Side-chain swaps in a minibinder against YqaB

The target was the fructose-1-phosphate phosphatase YqaB from Planctomycetia.

Target sequence: MHTHTWTPPAGTTGLIFDCDGTLANTMPAHYRAWTALLGRFGIPFPEPRFYAMGGMPTASIIRILAGEVGVAVPDVDAMVHEKEQTFLTLLEAVVPIEPVVGIASAHRGKLPIAVASGGYRDTITRTLDRLAIRDWFDAIVTAEDTARHKPDPDVFLEAAKRLGVESAKCVVFEDTDIGLEAARRAGMLGVDVRPWVTRV

Starting minibinder sequence: MSEKKEKVFEKVEKILDKIKDGSVDPKLNSKILLYFYYENEILKLFEENGVDDDEFLNEMLDKLADEVVKHFS

Every structure and outcome here is a computed prediction, not a laboratory measurement.

The first mutant changed binder alanine 65, in helix 3, to isoleucine. The alanine had no assignable contacts, because the starting design could not be placed reliably on the target. The mutant was predicted to bind more strongly and became the incumbent, the design on which further swaps were made. Ile65 rested against target Arg63 and Ile64, where its larger, branched side chain probably covered nonpolar surface beyond the reach of a methyl group.

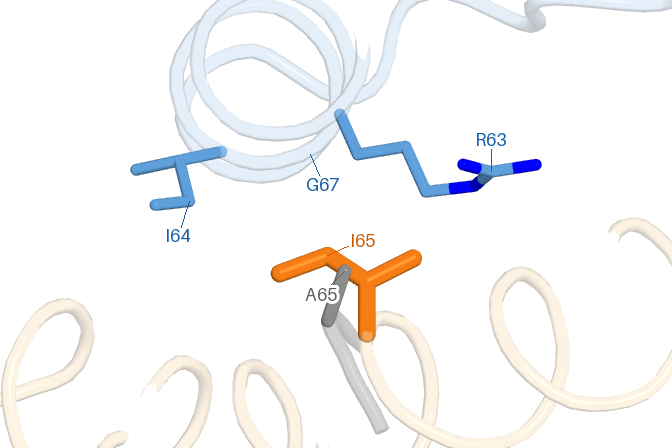
Binder alanine 65 (gray) to isoleucine (orange), with target Arg63, Ile64 and Gly67 (blue). In every panel, a dashed line is a polar contact in that particular model; the text goes by what most predictions agree on, which may be fewer bonds.

In helix 2, binder isoleucine 32, which lay against target Met53, Met56 and Ile64, was changed to proline. The swap lowered predicted affinity and was dropped. No dependable binding mode remained. Proline offers less nonpolar surface and restricts the backbone, and either may have been costly in this sequence context.

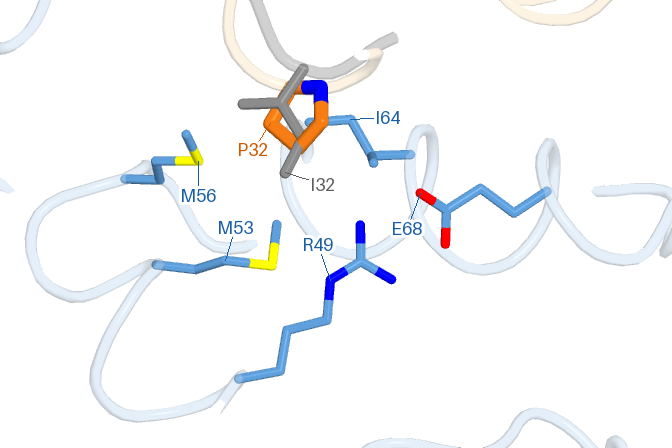
Binder isoleucine 32 to proline, with target Met53, Met56 and Ile64.

The next mutant combined glutamate 39 to phenylalanine with leucine 43 to methionine, both in binder helix 2. The glutamate had hydrogen-bonded to target Ser60, while the leucine only grazed target Ala147 and His149. With these swaps the design ended up a far weaker predicted binder, and its position on the target became uncertain. Phenylalanine cannot keep the hydrogen bond, a plausible cause, although the methionine may have contributed.

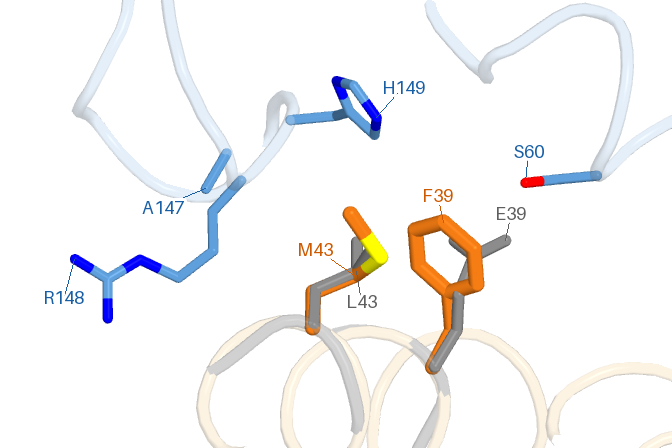
Binder glutamate 39 to phenylalanine and leucine 43 to methionine, overlaid on the earlier pose, with target Ser60, Ala147 and His149.

Binder lysine 44 to valine, in helix 2, was paired with asparagine 58 to glutamine, in helix 3. The lysine had sat near the like charge of target Arg148, and the asparagine had hydrogen-bonded to target Arg63 and Asp77. Against the incumbent, this mutant ranked lower for predicted binding. It could not be placed with confidence. Any relief of repulsion was perhaps outweighed by valine's poor fit to a helix, or by a longer amide overshooting its partners.

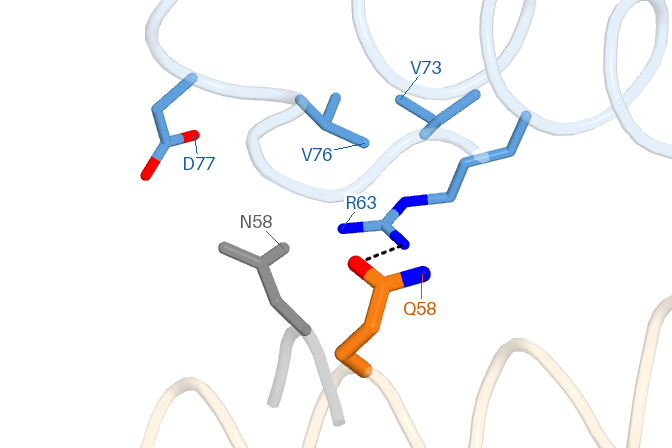
Binder asparagine 58 to glutamine, with target Arg63 and Asp77.

Another mutant changed binder glutamate 39, the partner of target Ser60, to glutamine, and binder lysine 44, the neighbor of target Arg148, to tyrosine. It was predicted to bind more weakly than the incumbent and gave no reliable contacts. Glutamine can still hydrogen-bond, so the glutamate's charge may have mattered, but the bulky tyrosine could equally have been responsible.

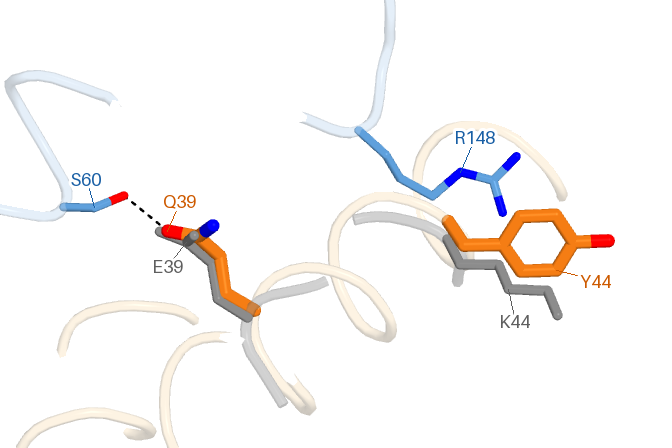
Binder glutamate 39 to glutamine and lysine 44 to tyrosine, with target Ser60 and Arg148.

At the start of binder helix 2, lysine 31 went to serine and isoleucine 32 to glutamate. The lysine had leaned on target Glu68, and the isoleucine on target Met53, Met56 and Ile64. Together the swaps sharply lowered computed affinity, leaving no well-defined complex. A carboxylate is costly to bury among nonpolar groups, and serine may have been too short to replace the lysine's contact.

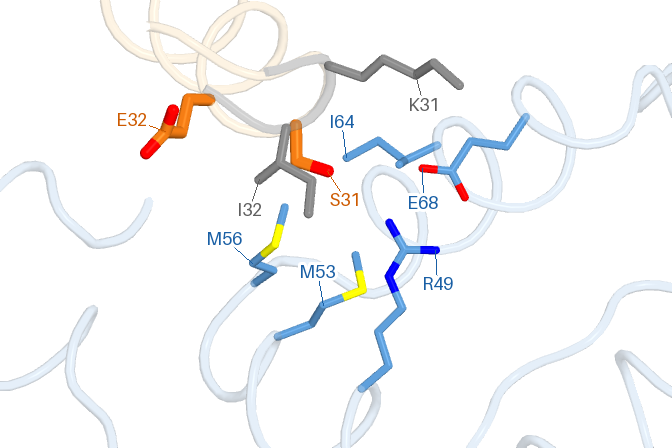
Binder lysine 31 to serine and isoleucine 32 to glutamate, overlaid on the earlier pose, with target Met53, Met56, Ile64 and Glu68.

Further along that helix, tyrosine 35 went to arginine and phenylalanine 36 to valine. The tyrosine had covered target Ser60, Arg63 and Ile64, and the phenylalanine had met Lys150 and Pro151 in a target loop. The design came out a much weaker predicted binder, with no settled orientation. A likely liability was the new positive charge beside target Arg63, though the valine's share could not be separated.

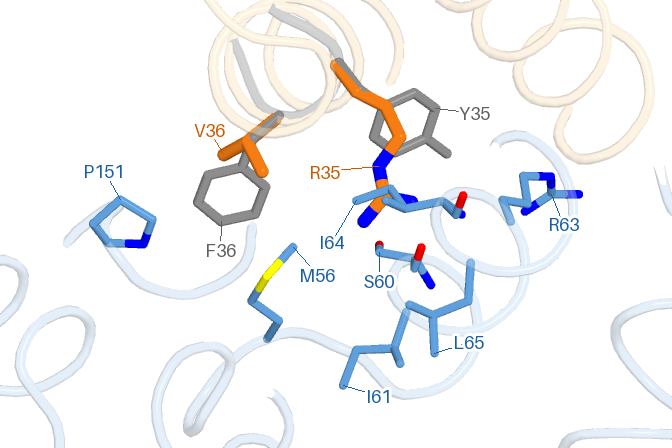
Binder tyrosine 35 to arginine and phenylalanine 36 to valine, overlaid on the earlier pose, with target Ser60, Arg63, Ile64 and Pro151.

Binder leucine 43, in light contact with target Ala147 and His149, was changed to isoleucine. The mutant ranked about level with the incumbent for predicted binding and was not kept. Ile43 sat against target Ala147, and binder Phe36 gained contact with target Met56. This peripheral position seemed to accept either isomer.

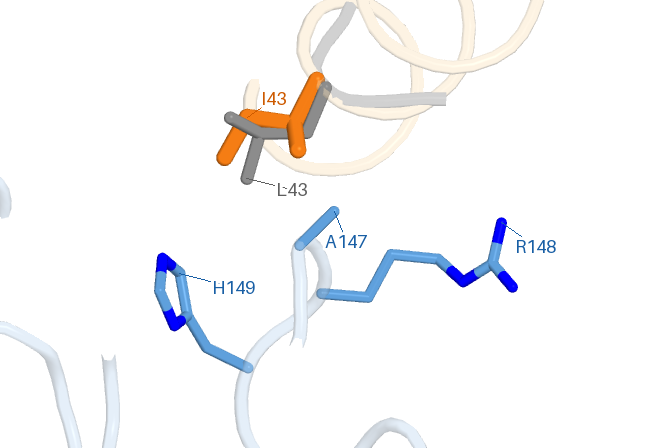
Binder leucine 43 to isoleucine, with target Ala147, Arg148 and His149.

In helix 3, binder valine 69, which lay over target Gly67, was changed to asparagine. This mutant was predicted to bind far more weakly, and its placement was unresolved. Glycine leaves a shallow opening on a helix that suits a compact nonpolar group, whereas an amide there would probably shed water without gaining hydrogen bonds in return.

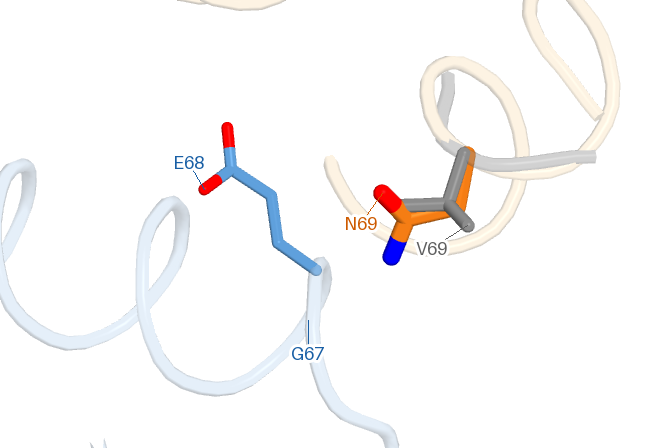
Binder valine 69 to asparagine, with target Gly67 and Glu68.

Binder isoleucine 65, resting on target Arg63 and Ile64, was then changed to leucine. The swap greatly lowered predicted affinity, and no trustworthy interface remained. Since these isomers are alike in size and hydrophobicity, the site apparently depended on where the side chain branched.

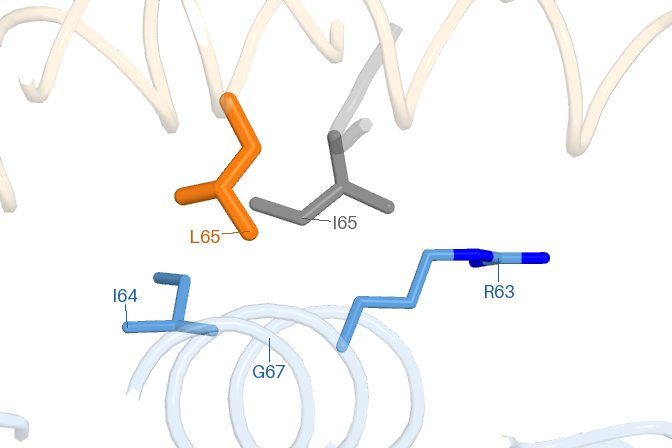
Binder isoleucine 65 to leucine, with target Arg63, Ile64 and Gly67.

Binder lysine 31 to valine was combined with phenylalanine 36 to leucine. The lysine had touched target Glu68, and the phenylalanine target Lys150 and Pro151. With both swaps the design became a far stronger predicted binder and the new incumbent. Val31 met target Ile64 as well as Glu68, and Leu36 lay against target Met56. Elsewhere, binder Asn40 gained a hydrogen bond to the backbone of target His149 and a contact with target Asp152, while binder Lys44 settled against target Arg148. The smaller aliphatic side chains may have let helix 2 seat more closely, but neither swap could be credited alone.

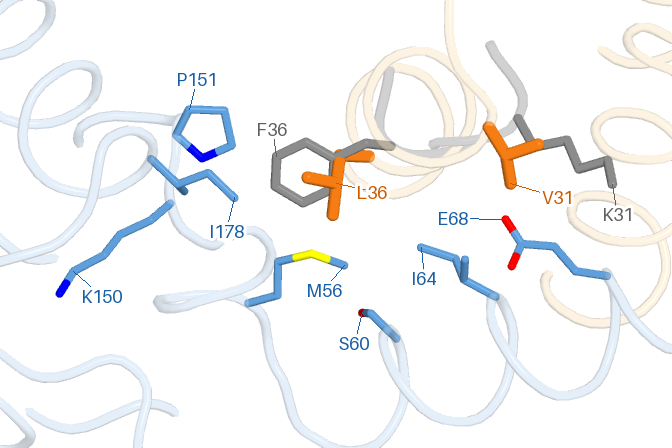
Binder lysine 31 to valine and phenylalanine 36 to leucine, with target Met56, Ile64, Glu68, Lys150 and Pro151.

On this incumbent, glutamate 39 went to aspartate and valine 69 to lysine. The glutamate had hydrogen-bonded to target Ser60, and the valine had covered target Gly67. The mutant ranked far lower for predicted binding and lacked a dependable pose. Aspartate may have fallen short of the serine, and lysine, like asparagine before it, put a polar group where a compact nonpolar one had fitted.

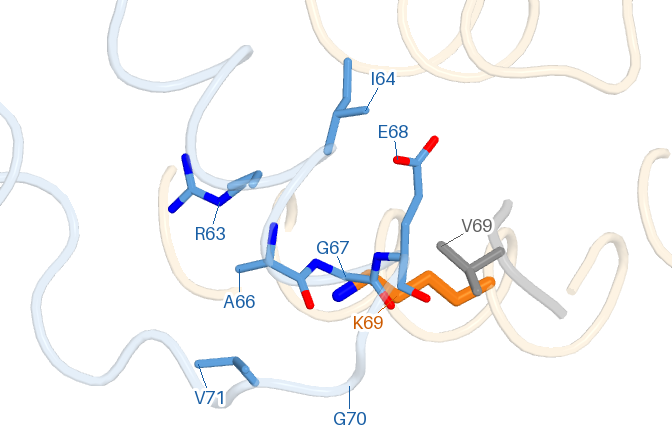
Binder valine 69 to lysine, overlaid on the earlier pose, with target Ala66, Gly67 and Glu68.

Binder isoleucine 32, still against target Met53, Met56 and Ile64, was changed to alanine. This mutant was predicted to bind about as strongly as the incumbent, which stayed in place. Ala32 retained only target Ile64. Binder Leu43 gained contact with target His149, while binder Asn40 lost target Asp152. In this background, a large side chain reaching the methionines appeared dispensable.

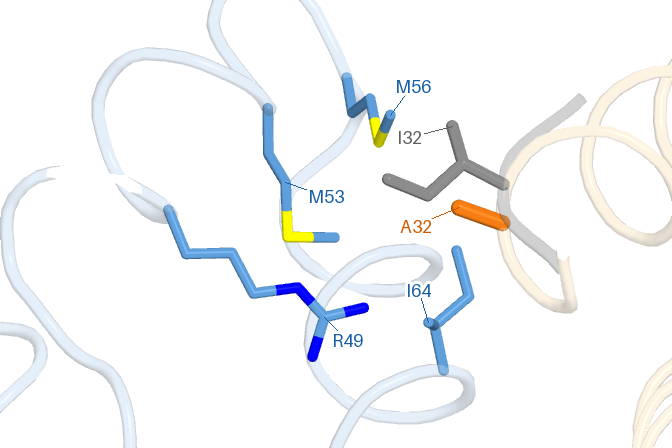
Binder isoleucine 32 to alanine, with target Met53, Met56 and Ile64.

Serine 30 to aspartate, in the binder loop before helix 2, was paired with isoleucine 32 to proline. The serine had no consistent target partner, and the isoleucine touched target Met53, Met56 and Ile64. The swaps raised predicted affinity, and both were carried forward. Pro32 met target Met56 and Ile64, binder Leu43 gained target His149, and Asp30 made no lasting contact. These contacts did not readily explain the gain. Aspartate often caps a helix and proline is well tolerated in a first turn, so the pair may have stabilized the start of helix 2. Proline had lowered predicted affinity earlier, so its effect seemed to depend on binder Asp30, Val31, Leu36 or some combination of them.

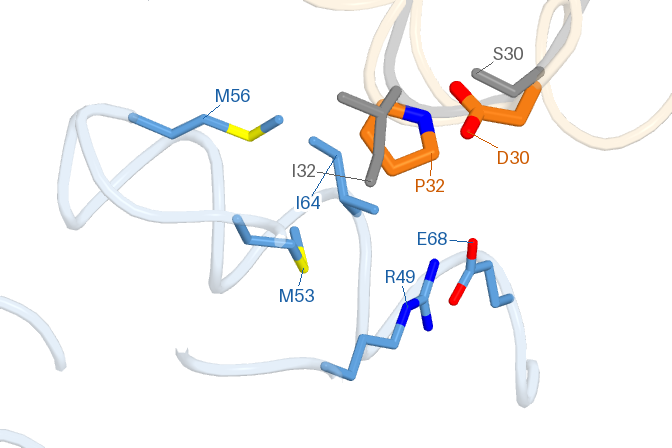
Binder serine 30 to aspartate and isoleucine 32 to proline, with target Met53, Met56 and Ile64.

Binder valine 31 to phenylalanine was tried with tyrosine 35 to glutamate. In the incumbent, the valine touched target Glu68 and the tyrosine lay across target Ser60, Arg63 and Ile64. The mutant ranked far below it for predicted binding, with no reliable placement. Both charged replacements of the tyrosine had now accompanied large losses, suggesting that its ring mattered, although neither was tested alone and the phenylalanine may have crowded the interface.

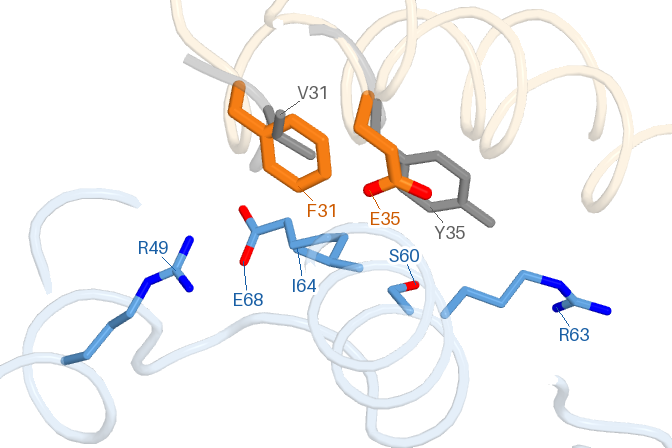
Binder valine 31 to phenylalanine and tyrosine 35 to glutamate, overlaid on the earlier pose, with target Ser60, Arg63, Ile64 and Glu68.

The best design overall carried serine 30 to aspartate, lysine 31 to valine, isoleucine 32 to proline, phenylalanine 36 to leucine and alanine 65 to isoleucine. It was predicted to bind far more strongly than the starting design, through a confidently modelled interface.

Final minibinder sequence: MSEKKEKVFEKVEKILDKIKDGSVDPKLNDVPLLYLYYENEILKLFEENGVDDDEFLNEMLDKLIDEVVKHFS

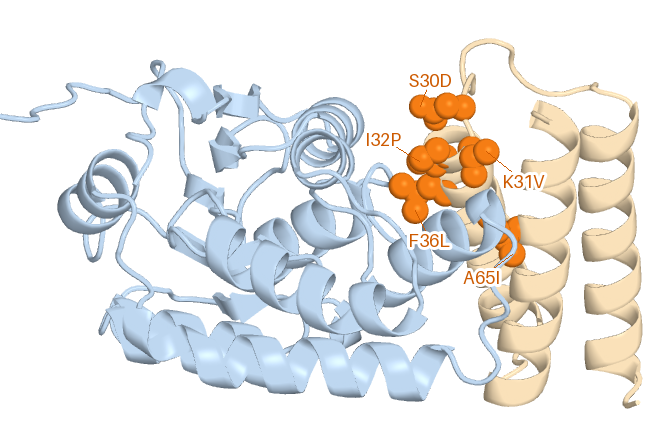
The final complex, with the target pale blue, the binder pale orange and the side chains that differ from the start as orange spheres.

The predictions favored a binder that covered the target helix from Ser60 to Glu68 with closely fitted, largely nonpolar side chains. The clearest preferences, each isolated by a single swap, were isoleucine over alanine or leucine at binder position 65 and valine over asparagine at 69. Paired swaps supported an aromatic ring at 35, valine at 31 together with leucine at 36 beside target Met56, and glutamate at 39 to reach target Ser60. With Val31 and Leu36 present, binder position 32 tolerated alanine and did best as proline alongside Asp30, while position 43 had accepted leucine or isoleucine.

Polar contacts surrounded this core. Binder Asn40 hydrogen-bonded to the backbone of target His149, and binder Asn58 to target Arg63 and Asp77. Binder Glu47 and Asp62 formed salt bridges with target Arg148 and Arg63 respectively, though they, like Asn40, were never varied. The predictions argued against polar residues at binder position 69 and, less certainly because the swaps came in pairs, against charge at 32 or 35, a bulky ring at 31, and replacing Glu39, Lys44 or Asn58.